The site on holo-[acyl-carrier-protein] synthase poses a problem of mixed chemistry. Its strands lay hydrophobic side chains beside serine, glutamine and backbone groups that can form hydrogen bonds, and charged residues lie around the edges. A binder has to cover the greasy parts while accommodating their polar neighbors.

Target sequence: MKGIGIDIVEIGRIKKIYNLYPQKFRTRIFTQEELSYCDRKSNPFPHLAVRFAAKEAVAKALGSGIRGISWKEIEVKKGEKGEVNINLGENARRLAENLGINKIMLSLSHSREYAVAQAIALNGGDKD

The starting design is a 93-residue minibinder that meets this surface with two helices.

Starting sequence: SIYFRKALAVLKGIKVLILMVKVNKQHEAEVGPDGDPEDKKEIKANFKAIKKMFKVRSKLIKKFLKMDMSGKQKKKVKKIYKKLKKEFMKAIN

Folding the sequences together gives this model.
């Protein structure tokens, strides 16, 4: 185990930030594929909030926080069975390799009120 | 001990997994039996990921208990883990 990240976000706070800075919030934090997914939902804010929490949790698990890694370099992808995976951009991938991290596990959940994300960064010795 | 700090961090993560189970169950209730099939898939996948992460965290606790910690530190880790495992199993079903 190389790191753990946890983030909990009130969805109402994400909605407030979005309403203040809609284009900056969307384009600075989310990839186009993430936005495309969230915008198809009748209520996009829980999905935006949980992806925001996921990016924070993964960045914490890498030991950097968001400092030095663009938000878009941590992309949440959804599989056909509803599972989530992480796609790391070039700088985030390089950081993980330098730390000996070869697996990042992610779990997400949300309700109408808040979103929770948890990440674990693992090396080869912690594989299961 | 570095292993004691690591064990406490993993235990904090188990507390969050218990919260995440409760949040996902609330979402399941909000969607309802006639809800969107895609939302149902997501809820099911979220439970699976939470269970998998609990299994990984349990293995890490057992690994750290074999490492260099004081007997007092090991007792504390074991006590907290036993309580959290019981709470997690109750929350998940």
């Amino acid at each position: 185990m190389k790191g753990i990240g946890i983030d909990i976000v009130e969805i109402g706070r994400i909605k407030k930030i979005y309403n203040l800075y809609p284009q900056k919030f969307r384009t600075r934090i989310f990839t186009q594929e993430e936005l495309s997914y969230c915008d198809r939902k009748s209520n996009p804010f829980p999905h935006l909030a949980v992806r925001f929490a996921a990016k924070e949790a993964v960045a914490k698990a890498l030991g950097s926080g968001i400092r030095g890694i663009s938000w878009k370099e941590i992309e949440v992808k959804k599989g056909e069975k509803g599972e989530v995976n992480i796609n790391l951009g070039e700088n985030a991938r390089r950081l993980a390799e330098n730390l000996g991290i070869n697996k990042i596990m992610l779990s997400l959940s949300h309700s109408r009120e808040y979103a929770v994300a948890q990440a674990i960064a693992l090396n080869g010795g912690d594989k299961d | 001990s570095i292993y004691f700090r690591k064990a406490l961090a993993v235990l904090k993560g188990i507390k969050v997994l218990i919260l995440m189970v409760k949040v996902n169950k609330q979402h399941e209730a909000e969607v309802g039996p006639d809800g969107d099939p895609e939302d149902k898939k997501e809820i099911k996948a979220n439970f699976k990921a939470i269970k998998k992460m609990f299994k990984v965290r349990s293995k890490l606790i057992k690994k750290f208990l074999k490492m260099d910690m004081s007997g007092k530190q090991k007792k504390k880790v074991k006590k907290i883990y036993k309580k959290l495992k019981k709470e997690f199993m109750k929350a998940i079903n």

All structures and outcomes here are computational predictions, untested by experiment. Each round is compared with the baseline, the best design up to that point.

Round 1 changes M to L at position 20 and H to E at position 27, both in the binder's first helix. Introduced together, they are predicted to be neutral for binding. L20 covers much the same strand surface as methionine, including target S107, L108 and V116, but loses a backbone hydrogen bond to S109, while binder N24 gains a hydrogen bond to that serine. E27 takes over the histidine's contact with target H110. Neither replacement is kept.

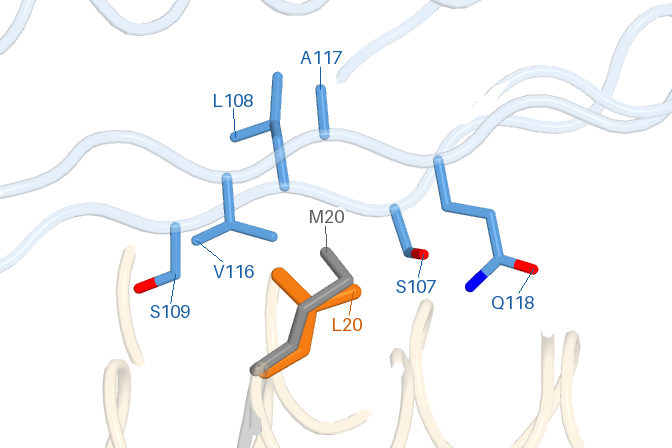
M to L at position 20 near target S107, L108, S109 and V116, with the old side chain gray, the new one orange and target residues blue. Throughout, dashed lines are the polar contacts of just the one model drawn; the text goes by what most predictions agree on, which may be fewer bonds.

Round 2 makes G to A at position 13 and V to L at position 23, again in the first helix. Predicted binding stays level. A13 preserves the backbone hydrogen bond to target Q118, which needs no particular side chain. L23 leaves target S109, H110 and S111 for V116, apparently an even trade. The baseline stands.

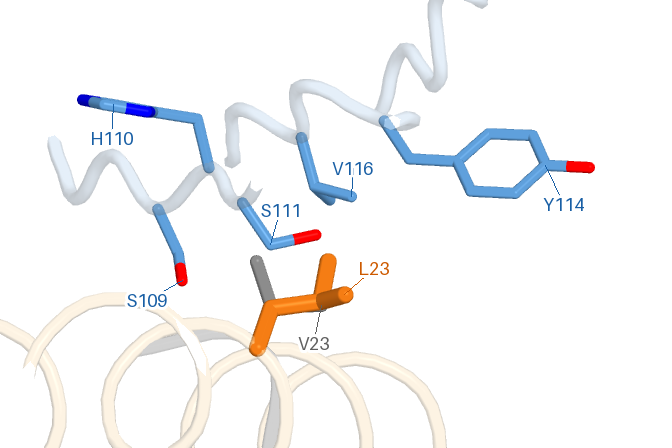
V to L at position 23, with target S109, H110, S111 and V116.

Round 3 tries M to G at position 67, in a binder loop. The change seems to help predicted binding. Neither residue has a lasting contact with the target, so the interface offers no explanation. Glycine allows backbone angles that other residues resist and may ease the loop, though that is conjecture. G67 enters the baseline.

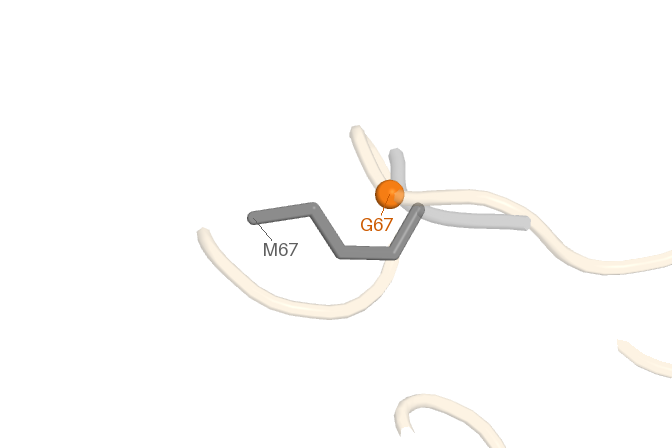
M to G at position 67, with no target residue close enough to draw.

Round 4 pairs N to K at position 24 with M to F at position 53, one in each helix. Under these replacements, modelled binding is far worse. K24 still touches target S109, and F53 keeps the methionine's contacts with M105, L106, Q118 and I120 while adding S107. The contacts do not account for the loss. A rigid ring may fit poorly, or the lysine's charge may be unwelcome, but the two cannot be separated. Both are dropped.

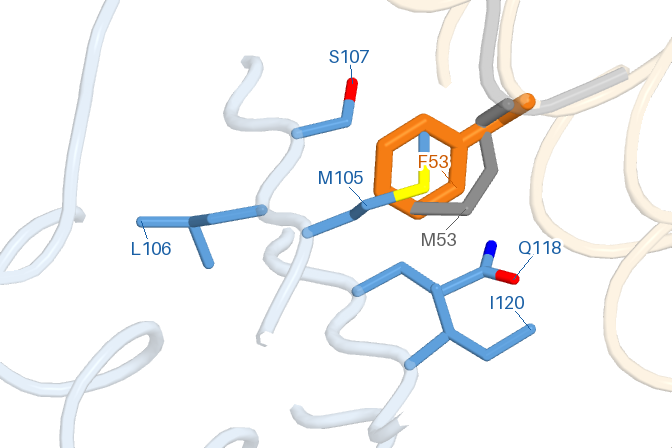
M to F at position 53, among target M105, L106, S107, Q118 and I120.

Round 5 puts E to D at position 38 into the second helix, and predicted affinity holds. Glutamate forms salt bridges with target R40 and K41. The shorter aspartate keeps K41, exchanges R40 for K78 and hydrogen bonds to Y37. Either acid appears to suit this basic patch, and the baseline retains E38.

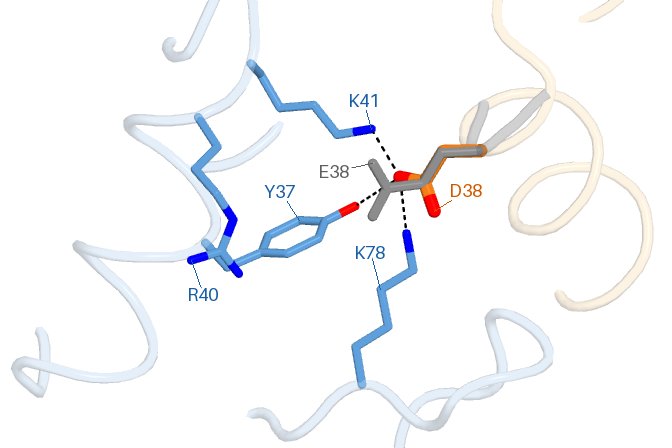
E to D at position 38, with target Y37, R40, K41 and K78.

Round 6, L to F at position 60, leaves the modelled complex about as stable as before. Toward the end of the second helix, leucine rests against target M1, and the larger ring reaches L122 as well. The added hydrophobic contact brings no evident benefit, so L60 stays.

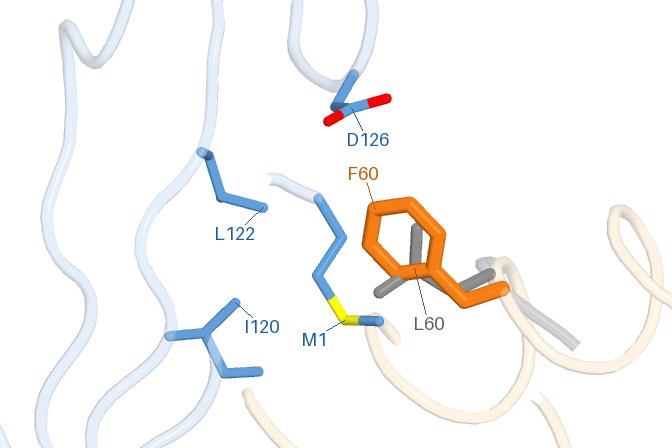
L to F at position 60, near target M1, I120, L122 and D126.

Round 7 combines A to R at position 9 and K to P at position 63. The pair is a neutral change for predicted binding. A9 only grazes target I4, and arginine finds no steady partner. Proline removes the salt bridge from K63 to target D126, while binder V10 and F64 lose touch with M1. These peripheral contacts seem dispensable, but the pair is not adopted.

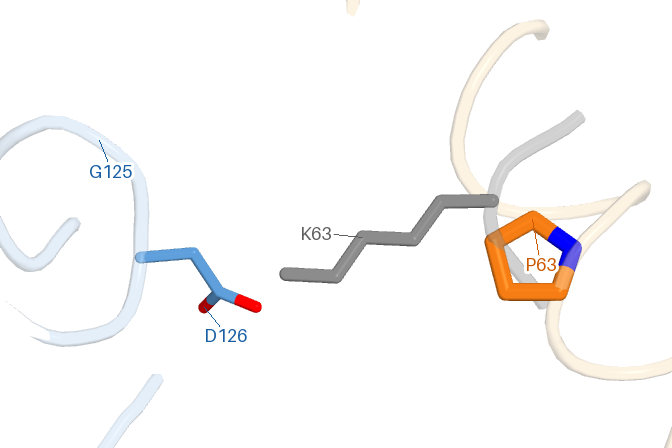
K to P at position 63, beside target G125 and D126.

Round 8 brings together M to L at position 20 and E to D at position 38. Given both, predicted binding rises. L20 lies against target S107, L108, S109 and V116, giving up A117, Q118 and the backbone hydrogen bond to S109. Around it, binder L19 reaches V116, and N24 and H27 hydrogen bond to S109 and H110. D38 again trades target R40 for Y37 and K78 while holding K41, and adds a backbone hydrogen bond to K78.

Aspartate alone was neutral in round 5, as was leucine alongside E27 in round 1. The two may together seat the helices better, although leucine is never tested alone. Both join the baseline.

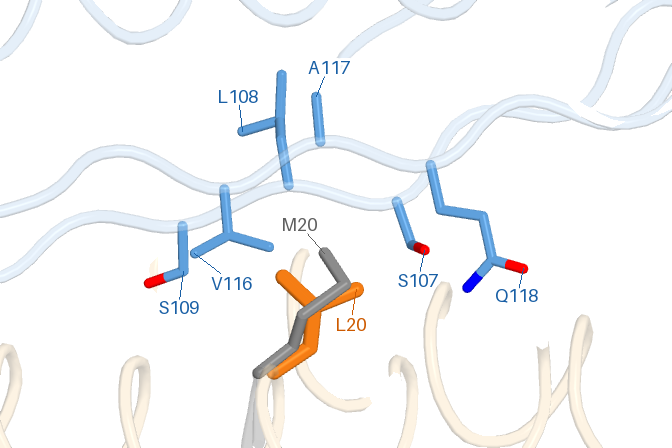
M to L at position 20, with target S107, L108, S109, V116, A117 and Q118.

Round 9 tests M to T at position 53, which seems to do nothing to predicted binding. Methionine spreads over target M105, L106, S107 and Q118, whereas the small threonine hydrogen bonds to S107. Binder L60 and F64 also slip off M1. The polar bond may compensate for lost packing, suggesting that a large hydrophobe is optional here. M53 remains.

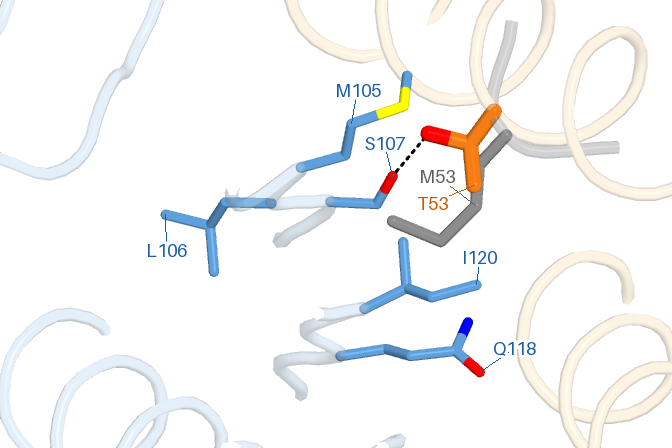
M to T at position 53, facing target M105, L106, S107 and Q118.

Round 10 makes R to A at position 5, early in the first helix. Computed binding is essentially unaffected. Neither side chain engages the target steadily, so removing the charge costs no contact. The baseline keeps R5.

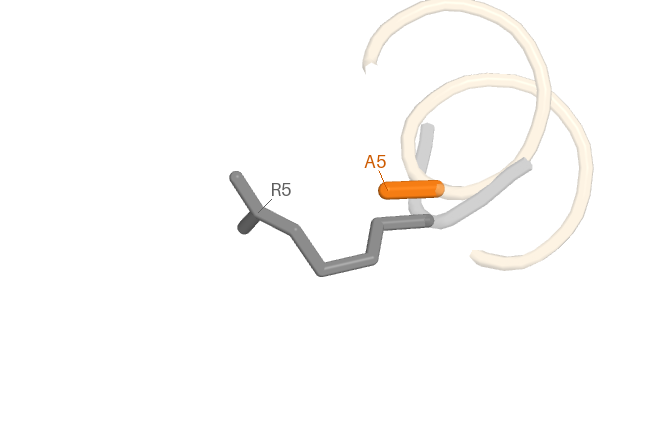
R to A at position 5, with no target residue near enough to show.

Round 11 introduces L to F at position 20 and V to R at position 56. With these in the binder, predicted affinity falls sharply. F20 loses target L108 and reaches A117 and Q118, with a backbone hydrogen bond to S109. Nearby, binder G13 and V16 lose Q118, and L19 loses V116, as though the ring displaces the first helix. R56 abandons the valine's hydrophobic partners, target M105 and L122, for a salt bridge with D126. Either disturbance could be responsible, and both replacements are discarded.

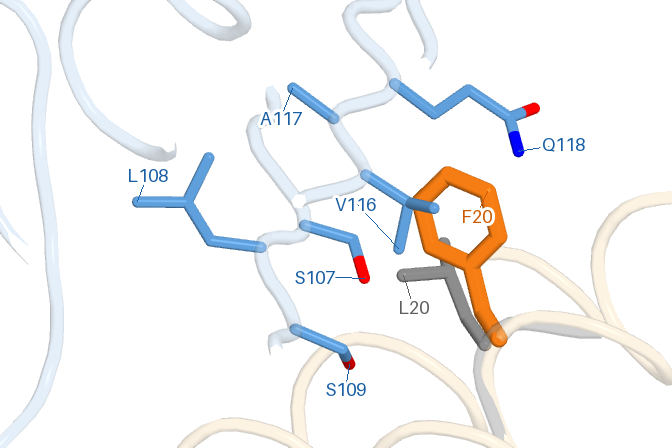
L to F at position 20, against target S107, L108, S109, V116, A117 and Q118.

Round 12, R to S at position 57 in the second helix, is predicted to stabilize the complex. Arginine touches target I4 and hydrogen bonds to Q118, while serine merely brushes I120. Meanwhile binder A49 gains a backbone hydrogen bond to target S107, and M53 gains contact with I120. Removing a long, charged side chain from this partly hydrophobic surface plausibly lets the helix settle better. S57 is carried forward.

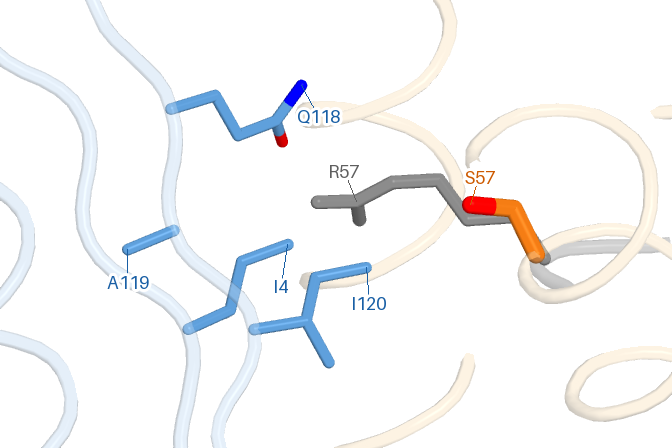
R to S at position 57, with target I4, Q118 and I120.

Round 13 introduces E to D at position 30, in the first helix, a neutral change for modelled binding. Glutamate touches target S111 and R112 and hydrogen bonds to the R112 backbone. Aspartate gives up S111 and that bond for a salt bridge with R112. The exchange looks balanced, and E30 stays.

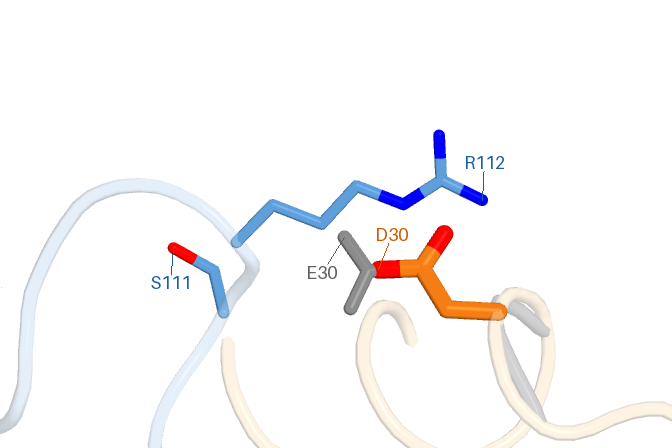
E to D at position 30, beside target S111 and R112.

Round 14 makes L to N at position 19, and predicted binding stays level. Leucine leans on target V116, which the polar asparagine hardly reaches. This hydrophobic contact from the first helix appears to contribute little. The baseline is unchanged.

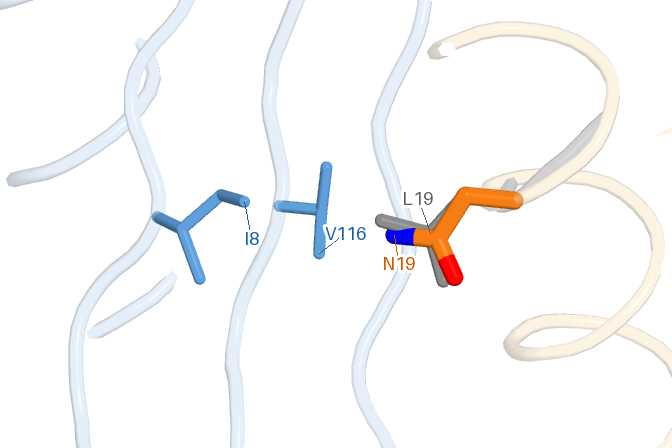
L to N at position 19, near target I8 and V116.

Round 15 tries E to I at position 30, which seems to make no difference to computed binding. Isoleucine still lies against target R112, but loses S111 and cannot make the glutamate's hydrogen bond. Read with round 13, this suggests that the position needs neither that bond nor a negative charge. E30 is retained.

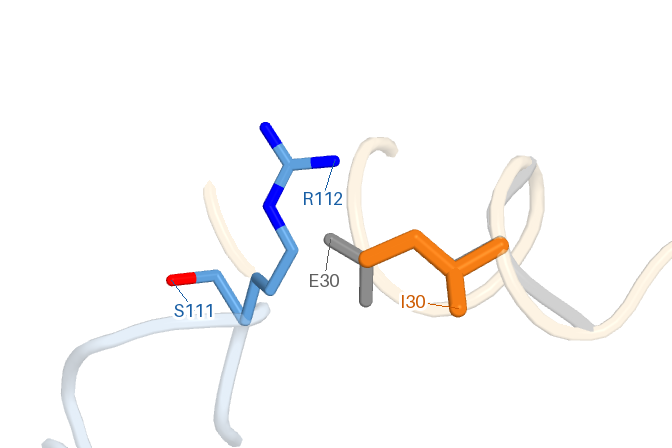
E to I at position 30, with target S111 and R112.

Round 16 pairs A to G at position 49 with L to F at position 60, both in the second helix. Predicted binding is about the same. Glycine preserves the backbone hydrogen bond to target S107, and F60 adds L122 to the leucine's partners, M1 and D126. Binder D36 and D38 lose salt bridges to target K41 and K78, respectively. The ring again brings no net gain, and neither replacement is kept.

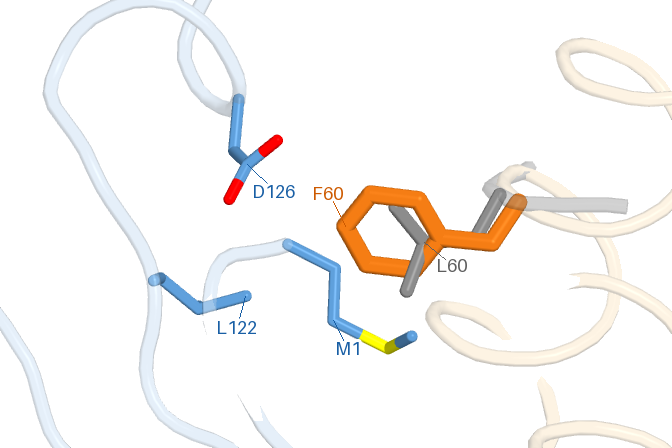
L to F at position 60, with target M1, L122 and D126.

Round 17 puts N to F at position 46 into the second helix, and predicted affinity falls. Asparagine hydrogen bonds to the backbone of target L108. Phenylalanine touches L108 and S109 but has no polar group to replace that bond. Binder N24 and H27 also lose their hydrogen bonds to S109 and H110, though L20 gains a backbone bond to S109. The ring probably disrupts a polar network along this strand. N46 stays.

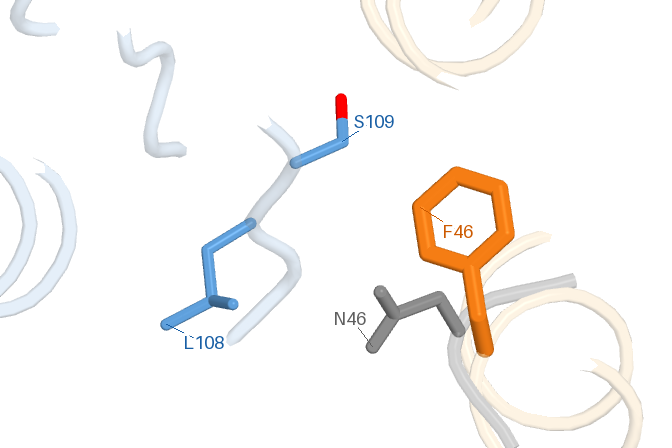
N to F at position 46, against target L108 and S109.

Round 18, F to V at position 64, leaves the predicted stability of the complex unchanged. The ring at the end of the second helix touches target M1, and the shorter valine has no steady partner. As in rounds 7 and 9, this contact seems expendable. The baseline keeps F64.

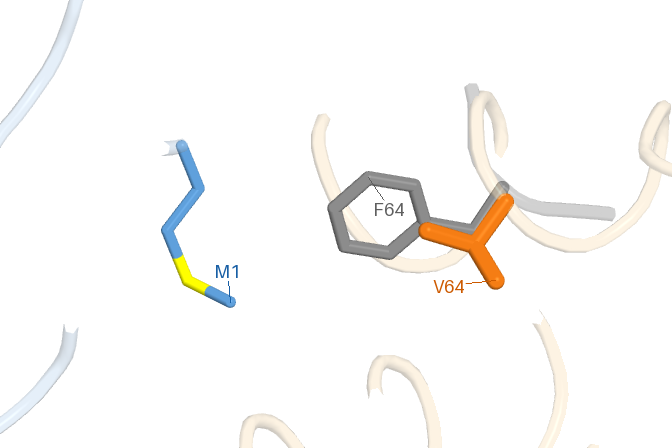
F to V at position 64, near target M1.

The best design carries M to L at position 20, E to D at position 38, R to S at position 57 and M to G at position 67. Its predicted binding is far better than that of the start, and its interface is modelled with confidence.

Final sequence: SIYFRKALAVLKGIKVLILLVKVNKQHEAEVGPDGDPDDKKEIKANFKAIKKMFKVSSKLIKKFLKGDMSGKQKKKVKKIYKKLKKEFMKAIN

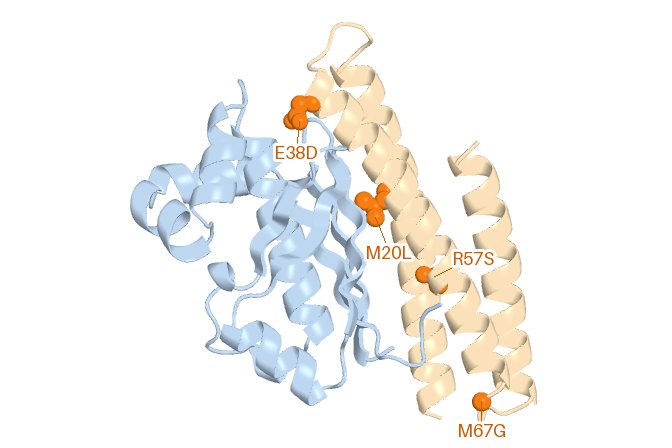
The whole final complex, with the target pale blue, the binder pale orange and side chains that differ from the start as orange spheres.

The predictions favor a binder that lays moderately sized hydrophobic side chains on the target's strands: leucine at binder position 20 over L108 and V116, methionine at 53 over M105 and I120, where threonine is also tolerated, and valine at 56 against M105 and L122. Position 57 does better with small serine than with arginine. Polar groups tie down the strand and adjoining loop, with N46 bonding to the target's L108 backbone, N24 to S109 and H27 to H110. An acid at 38 complements target K41 and K78, with aspartate favored alongside L20. Away from the interface, glycine is preferred to methionine at 67.

Binder positions 5, 19, 30, 60 and 64 appear permissive. The predictions argue most directly against a ring in place of N46. They also warn against phenylalanine at 20 with arginine at 56, and phenylalanine at 53 with lysine at 24, though only as pairs. Near the center of this site, they favor a close fit and intact hydrogen bonds along the strand over added bulk.